Client: The target is competence protein ComK from Rossellomorea marisflavi, with the sequence MKKFEVLITERTAAIYPSYDGVHQSKVVDCSGEVTYSKKTVKEVLEESCIVHGSDYKGRIRAVRRVLSYDRKTPLLVSLMDYILAIPTQSPDNDDCIWLFCRHVHSTTVACGKTFVHFTNGLKMEVNCSYDVLHRQLQRGAVTMNYFSRYPRPHGAKN

The starting minibinder is NEIKDLFDALLELFLKRNGKNNPFFQFIYDTMREVIEEAIKNGDDEEAYELVFHAAKFIFRMR

Structure prediction before any mutation:
């Protein structure tokens, strides 16, 4: 059986690229602890989906099909553990940041820059507009609500 | 309405535990409320109770 390093858990708050010349990705948990990986952001996310019995593409396609999303589709890593991430950019963009909605406390704008505040008090600048961040959080909520059971009312596609 | 009152009580308990300013949870609860209210409006009381039960399970799994 192939051994996978488990970096994404229900405690994960964010994953984004590392630019230290040694690692490819950086994982921050809800306590503020940081883990670096030589695997890319996408590789870590793909392996996390494998741990839950599917693949990244299959999870993205399911959400796209049932909710009519296209770009920056939320990733449902685990329904059982409520692990859902939203991307700030296209996942093909090397600068894409993934935020795990469960651990987001609030969002702010200061000096033309957009910040996410995590429940642990950590503040992080993100590379998308405030409106994009809010829309992505809304899409994450709709995705979680849809797949946790029971139908949604009309207009949930927004 | 008894079903709506039950959901509102459940939501109040959650907001005491988990803070009020999380946009993700705000969107979830607004959506849940809309679905429950629609079921009540349509006279689907069994569906409305099932939706409140689902909300309760979700709330007690989240922190």

Consultant: Every structure here, and every gain, loss or tie, comes from computation rather than measurement.

Client: What happens with tryptophan in place of the binder's Leu51?

Consultant: It is predicted to be neutral, so the starting design remains the running best. Leucine, on helix 3, rests against the target's Tyr150, whereas tryptophan lies against Asn145 and Arg149. New contacts form elsewhere, but binder Arg61 loses its hydrogen bond to the target's Met80 backbone, so the effects may cancel.

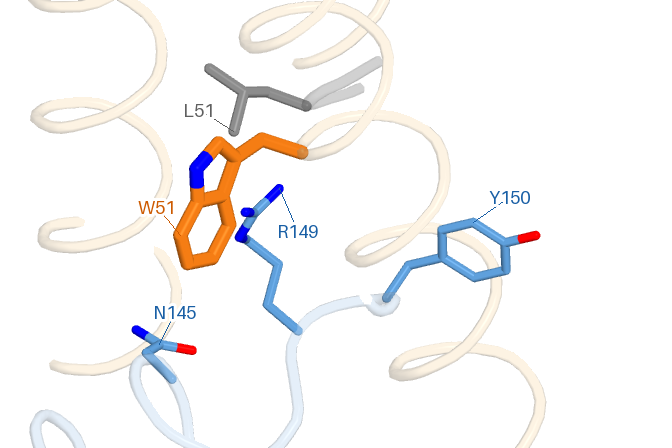
Tryptophan in place of Leu51 near Asn145, Arg149 and Tyr150, with the old side chain gray, the new one orange and target residues blue. These views use one predicted model apiece and draw its polar contacts as dashes; the discussion ignores those that don't recur across predictions.

Client: And alanine in place of Phe58, on the same helix?

Consultant: Predicted binding is weaker. The phenylalanine ring sits against the target's Tyr82 and Met144, and with alanine the binder has no reliable placement. A methyl group is probably too small to cover that hydrophobic patch.

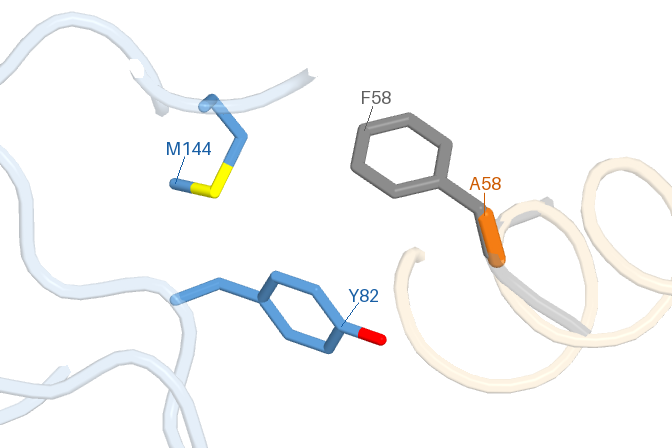
Alanine in place of Phe58, overlaid on the earlier pose, with target Tyr82 and Met144.

Client: What about aspartate in place of Phe24, on helix 2?

Consultant: That is a predicted loss, and the binding arrangement becomes uncertain. Phe24 nestles against the target's Cys101, Gly140, Ala141 and Met144. This largely nonpolar surface presumably suits a broad ring and offers little to compensate a buried charge.

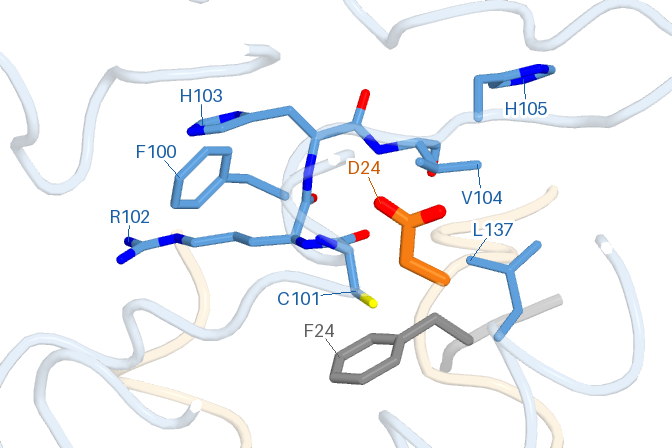
Aspartate in place of Phe24, overlaid on the earlier pose, with target residues including Cys101, Arg102 and Leu137.

Client: Suppose we combine leucine in place of Asn21, methionine in place of Thr31 and tyrosine in place of Phe58?

Consultant: The candidate comes out level in the prediction and is not kept. The binder sits differently: position 31 moves from the target's Arg152 to His134, Leu137, Gln138 and Ala141, while position 58 leaves Tyr82 and Met144 for Ser148. In the loop, Asn21 only grazes target His105 and Ser106, and leucine finds no lasting partner. The separate effects cannot be untangled.

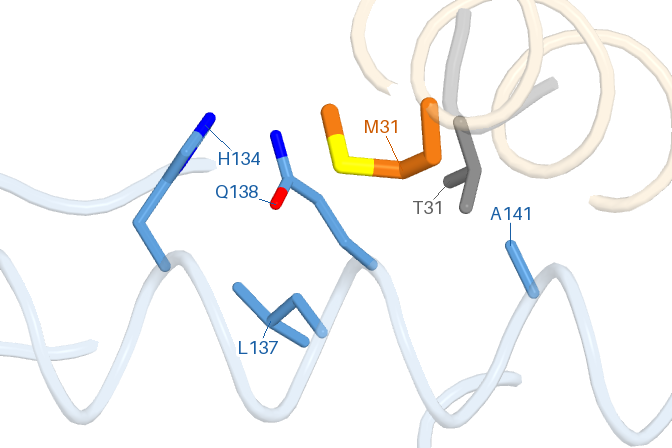
Methionine in place of Thr31, with the old binder overlaid on the new pose, beside target His134, Leu137, Gln138 and Ala141.

Client: How does glutamate in place of Arg61 fare?

Consultant: It is predicted to be deleterious, leaving no dependable model of the complex. From helix 3, arginine hydrogen-bonds to the target's Met80 backbone and leans on Tyr82. Glutamate cannot donate that bond, and its negative charge may be unwelcome near the target's Asp81.

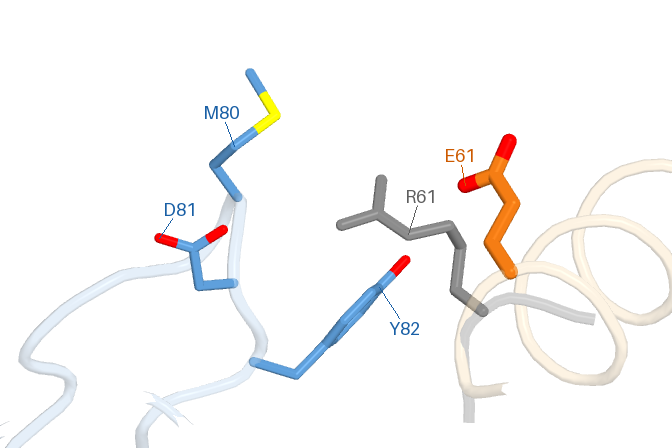
Glutamate in place of Arg61, overlaid on the earlier pose, with target Met80, Asp81 and Tyr82.

Client: And alanine in place of its neighbor, Met62?

Consultant: This candidate is inferior by the score. Methionine reaches the target's Tyr82 and Arg102, while the alanine version cannot be positioned with confidence. The long, flexible side chain seems to fill space that alanine leaves empty.

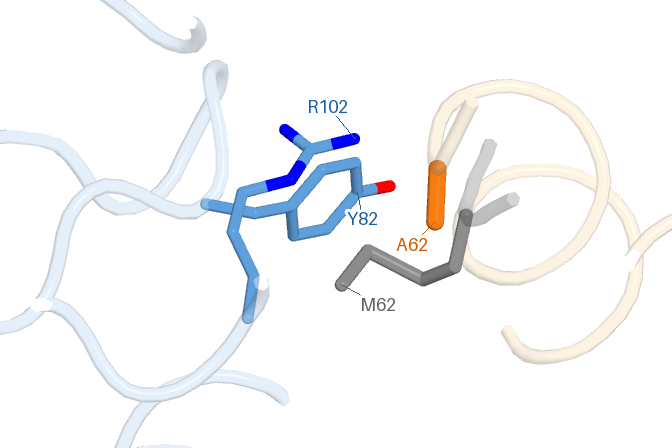
Alanine in place of Met62, with target Tyr82 and Arg102.

Client: What does arginine in place of Glu38 do?

Consultant: Predicted binding is about the same, and the starting design stays. Neither side chain at this helix 2 position keeps in touch with the target, which probably explains why reversing the charge matters so little.

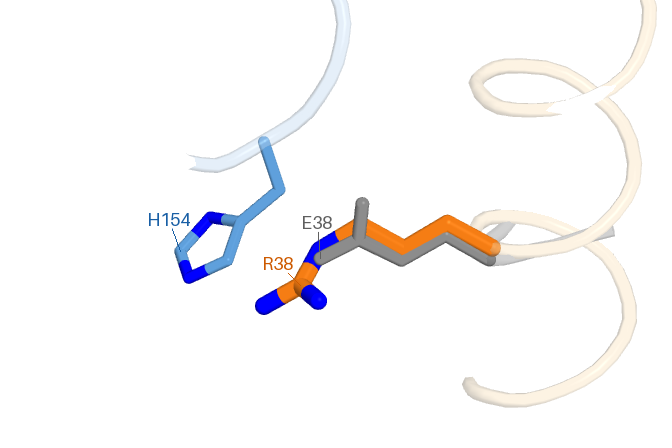
Arginine in place of Glu38, with the old binder overlaid on the new pose and target His154 shown.

Client: How about glutamine in place of Asn22?

Consultant: It comes out behind in the prediction, with no clear binding position. Asn22, in the loop before helix 2, hydrogen-bonds to the backbone of the target's Val104, and its own backbone pairs with that of His105. Glutamine has the same amide, but an extra carbon probably carries it out of register.

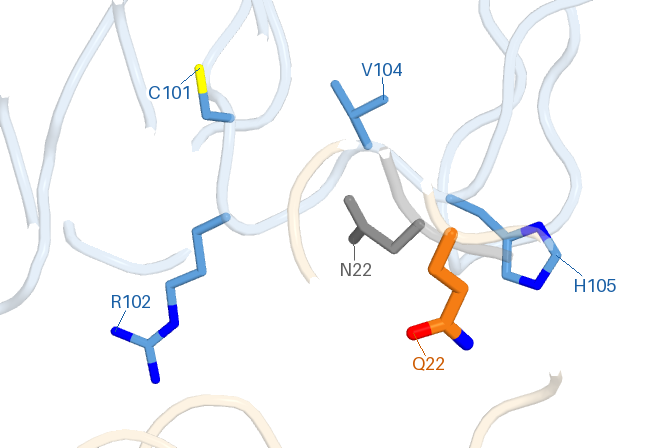
Glutamine in place of Asn22, with target Cys101, Arg102, Val104 and His105.

Client: And leucine in place of Phe25?

Consultant: Predicted binding is weaker, and the placement is again doubtful. Phe25, on helix 2, only brushes the target's Arg102, so its contacts do not explain the loss.

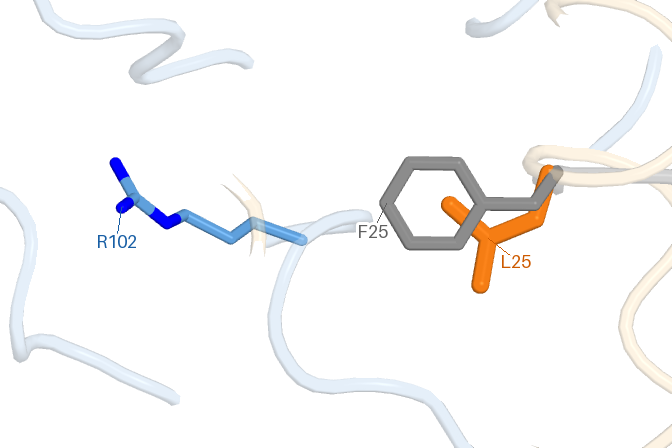
Leucine in place of Phe25, with target Arg102.

Client: What of isoleucine in place of Phe24?

Consultant: The change is predicted to be deleterious, and no trustworthy arrangement emerges. Since both isoleucine and aspartate lose, being nonpolar is apparently not enough. The flat ring may fit over the target's small Gly140 and Ala141 in a way that a branched side chain cannot.

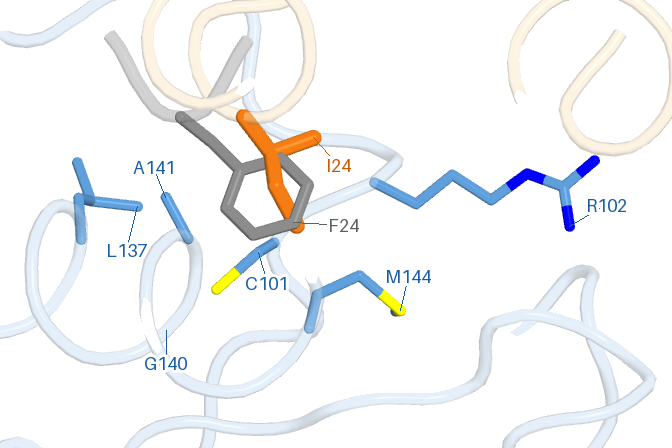
Isoleucine in place of Phe24, overlaid on the earlier pose, with target residues including Cys101, Gly140, Ala141 and Met144.

Client: What comes of tyrosine in place of Ile28, methionine in place of Glu34 and phenylalanine in place of Leu51 together?

Consultant: A large predicted gain, and this candidate becomes the running best. On helix 2, Ile28 touches the target's Ala141 and Met144, whereas tyrosine lies along Met144 and Asn145, with a backbone hydrogen bond to the latter. Glu34 skims target Pro153, and methionine has no regular contact. Phe51 adds target Arg149 to Tyr150.

Elsewhere, binder Val35 and His54 also meet Arg149, and binder Arg61 forms a salt bridge with target Glu10. The larger rings may seat the helices better, but no single change can take the credit.

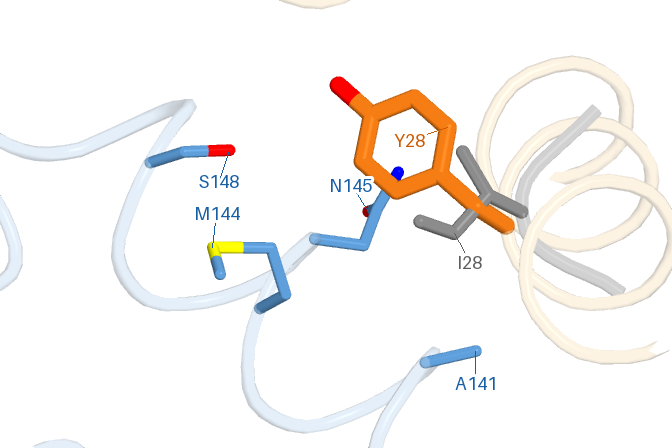
Tyrosine in place of Ile28, with target Ala141, Met144, Asn145 and Ser148.

Client: From there, what about valine in place of Pro23?

Consultant: It ties by the score and is set aside. Proline, early in helix 2, touches the target's His134 and Leu137. Valine instead makes a backbone hydrogen bond with His105, plausibly using the amide hydrogen that proline lacks. Other contacts come and go, including the loss of binder Asn22's bond to target Val104, so this looks like an even trade.

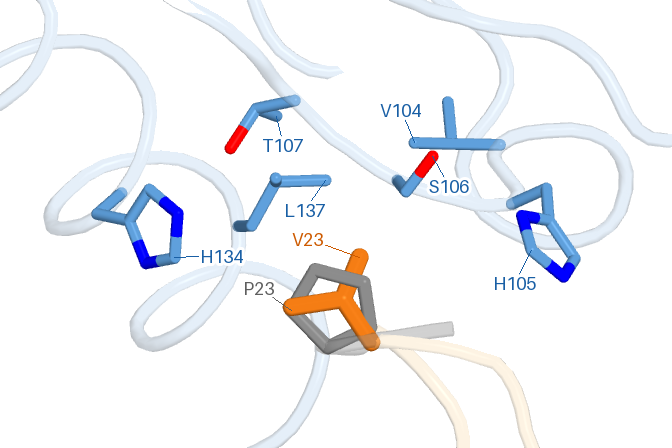
Valine in place of Pro23, with target residues including His105, His134 and Leu137.

Client: And proline in place of Glu50?

Consultant: That brings a predicted loss. Glutamate forms a salt bridge with the target's Arg152, while proline rests on Tyr150 and binder Phe51 picks up Arg152. The new packing apparently does not repay the lost charge pair, and proline may also strain helix 3.

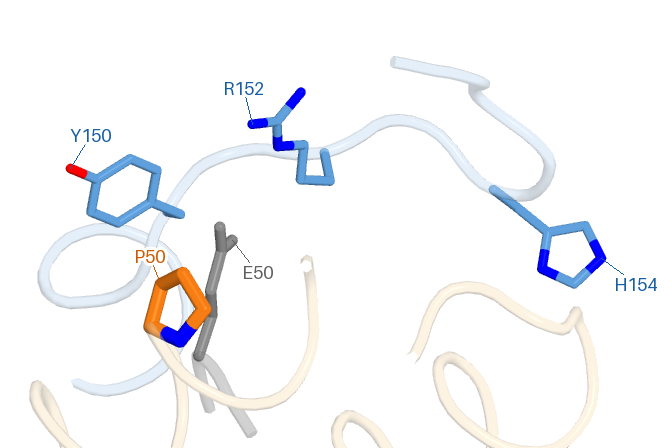
Proline in place of Glu50, with target Tyr150, Arg152 and His154.

Client: How does valine in place of Asn22 turn out?

Consultant: Predicted binding is much weaker, with no settled position for the binder. In the running best, Asn22 hydrogen-bonds to the backbones of the target's Cys101, Val104 and His105. Valine's side chain cannot make hydrogen bonds. Together with the glutamine result, this suggests that the site needs both a polar group and a short reach.

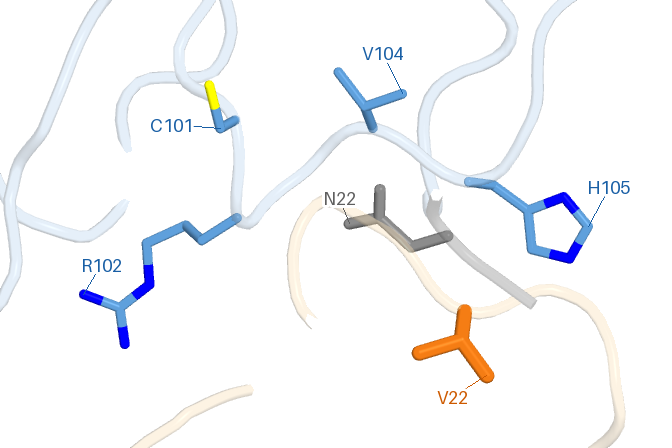
Valine in place of Asn22, overlaid on the earlier pose, with target Cys101, Arg102, Val104 and His105.

Client: What about tyrosine in place of Phe27?

Consultant: It is predicted to be beneficial and joins the running best. The ring, on helix 2, keeps its contacts with the target's Leu137 and Gln138, and the residue now hydrogen-bonds to His134. The added hydroxyl probably helps by finding a polar partner without sacrificing any packing.

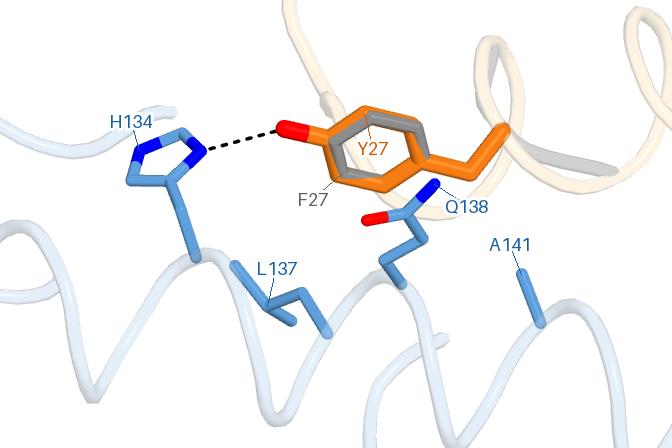
Tyrosine in place of Phe27, with target His134, Leu137, Gln138 and Ala141.

Client: What if leucine returns in place of Phe51?

Consultant: The prediction shows a draw, so phenylalanine stays. Either side chain lies against the target's Arg149. Elsewhere, binder Pro23 gains contact with target Leu137, and binder His54 loses its bond to Ser148. Phe51 seems dispensable here, which points toward Tyr28 as a source of the earlier gain without proving it.

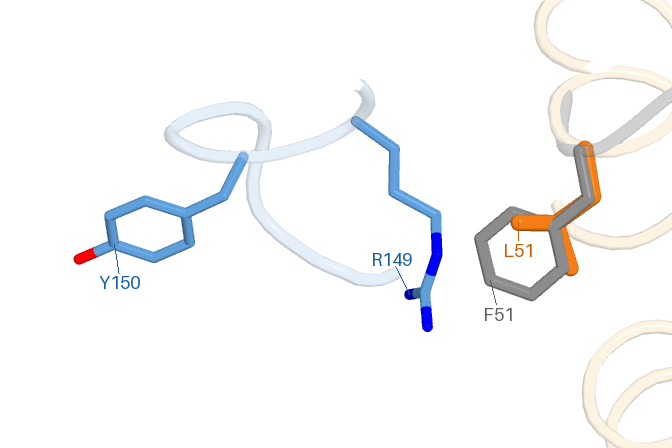
Leucine in place of Phe51, with target Arg149 and Tyr150.

Client: And glutamine in place of Phe58?

Consultant: It falls far behind in the prediction. Glutamine touches the target's Tyr82 and even hydrogen-bonds to it, but gives up Met144. Binder Arg61 also loses its salt bridges to target Glu10 and Asp81, and binder Asn22 its bond to Cys101. As with alanine, removing the ring seems to unsettle the interface, and a new hydrogen bond does not compensate.

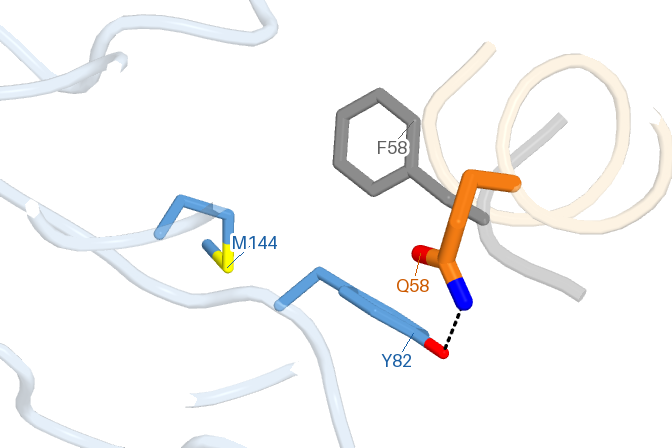
Glutamine in place of Phe58, with target Tyr82 and Met144.

Client: How about methionine in place of Phe25, serine in place of Thr31 and isoleucine in place of Glu47?

Consultant: Together they are predicted to be neutral, and none is carried forward. Position 25 lets go of the target's Arg102. Serine keeps threonine's contact with Asn145 and adds hydrogen bonding to it, while isoleucine on helix 3 reaches Arg152, where glutamate has no stable partner. Binder Asn22 loses its bonds to target Cys101 and His105, so gains and losses may balance.

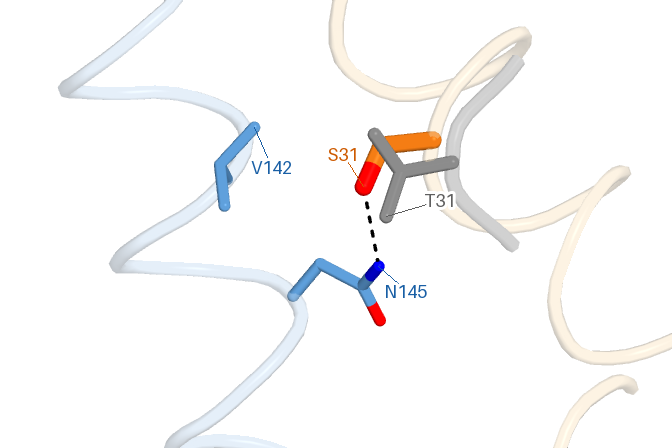
Serine in place of Thr31, with target Val142 and Asn145.

Client: What happens with valine in place of His54?

Consultant: This candidate is superior by the score and becomes the running best. Histidine, on helix 3, hydrogen-bonds to the backbone of the target's Ser148 and touches Arg149. Valine simply packs against Ser148, which now gains a hydrogen bond from binder Tyr28. The smaller side chain may let the tyrosine settle into that interaction.

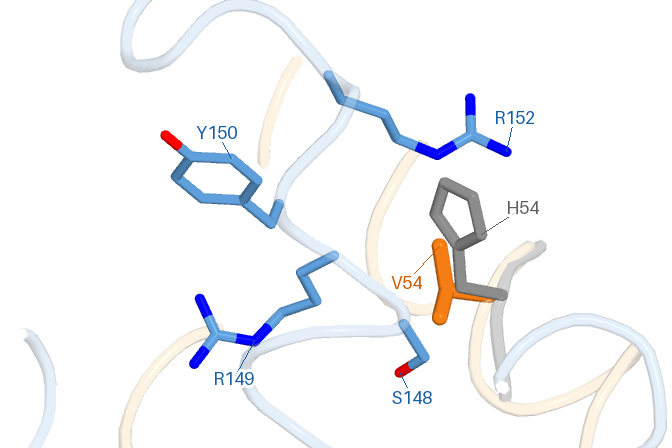
Valine in place of His54, with target Ser148, Arg149, Tyr150 and Arg152.

Client: Which design is best overall?

Consultant: That last candidate, which carries Tyr27, Tyr28, Met34, Phe51 and Val54. Its predicted binding is much stronger than the starting design's, and its interface is modelled with confidence. Its sequence is NEIKDLFDALLELFLKRNGKNNPFFQYYYDTMRMVIEEAIKNGDDEEAYEFVFVAAKFIFRMR

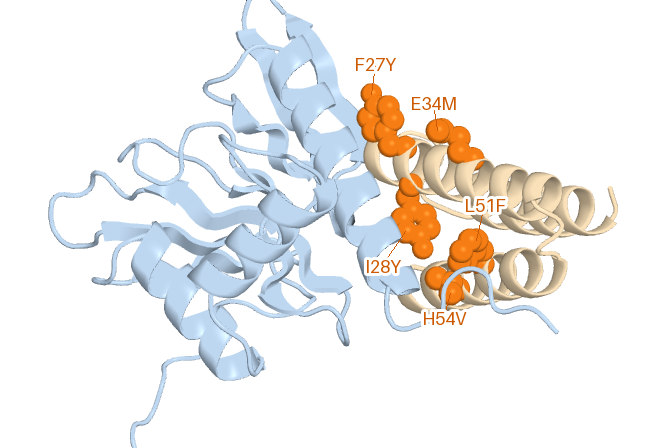
The final complex, with the target pale blue, the binder pale orange and side chains that differ from the start as orange spheres.

Client: So what does this target want from a binder?

Consultant: The predictions favor a hydrophobic center with well-placed polar groups around it. In the center, binder Phe24 covers the target's Cys101, Gly140 and Ala141, binder Phe58 covers Tyr82 and Met144, and binder Met62 reaches Tyr82 and Arg102. Around it, binder Asn22 hydrogen-bonds to the target backbone at Cys101, Val104 and His105, and binder Arg61 pairs with the acidic Glu10 and Asp81.

They also favor tyrosine at binder position 27, bonding to target His134, and a compact valine at 54 against Ser148. Tyr28 fits along the target's Met144, Asn145 and Ser148, though its contribution is never isolated. Binder position 51 accepts several bulky hydrophobic residues, and 23 and 38 tolerate the changes tried.

On this evidence, avoid removing the rings at 24 and 58, trimming Met62, lengthening Asn22 or making it nonpolar, reversing the charge at 61, or placing leucine at 25 or proline at 50. An added hydrogen bond looks most useful when the surrounding packing survives.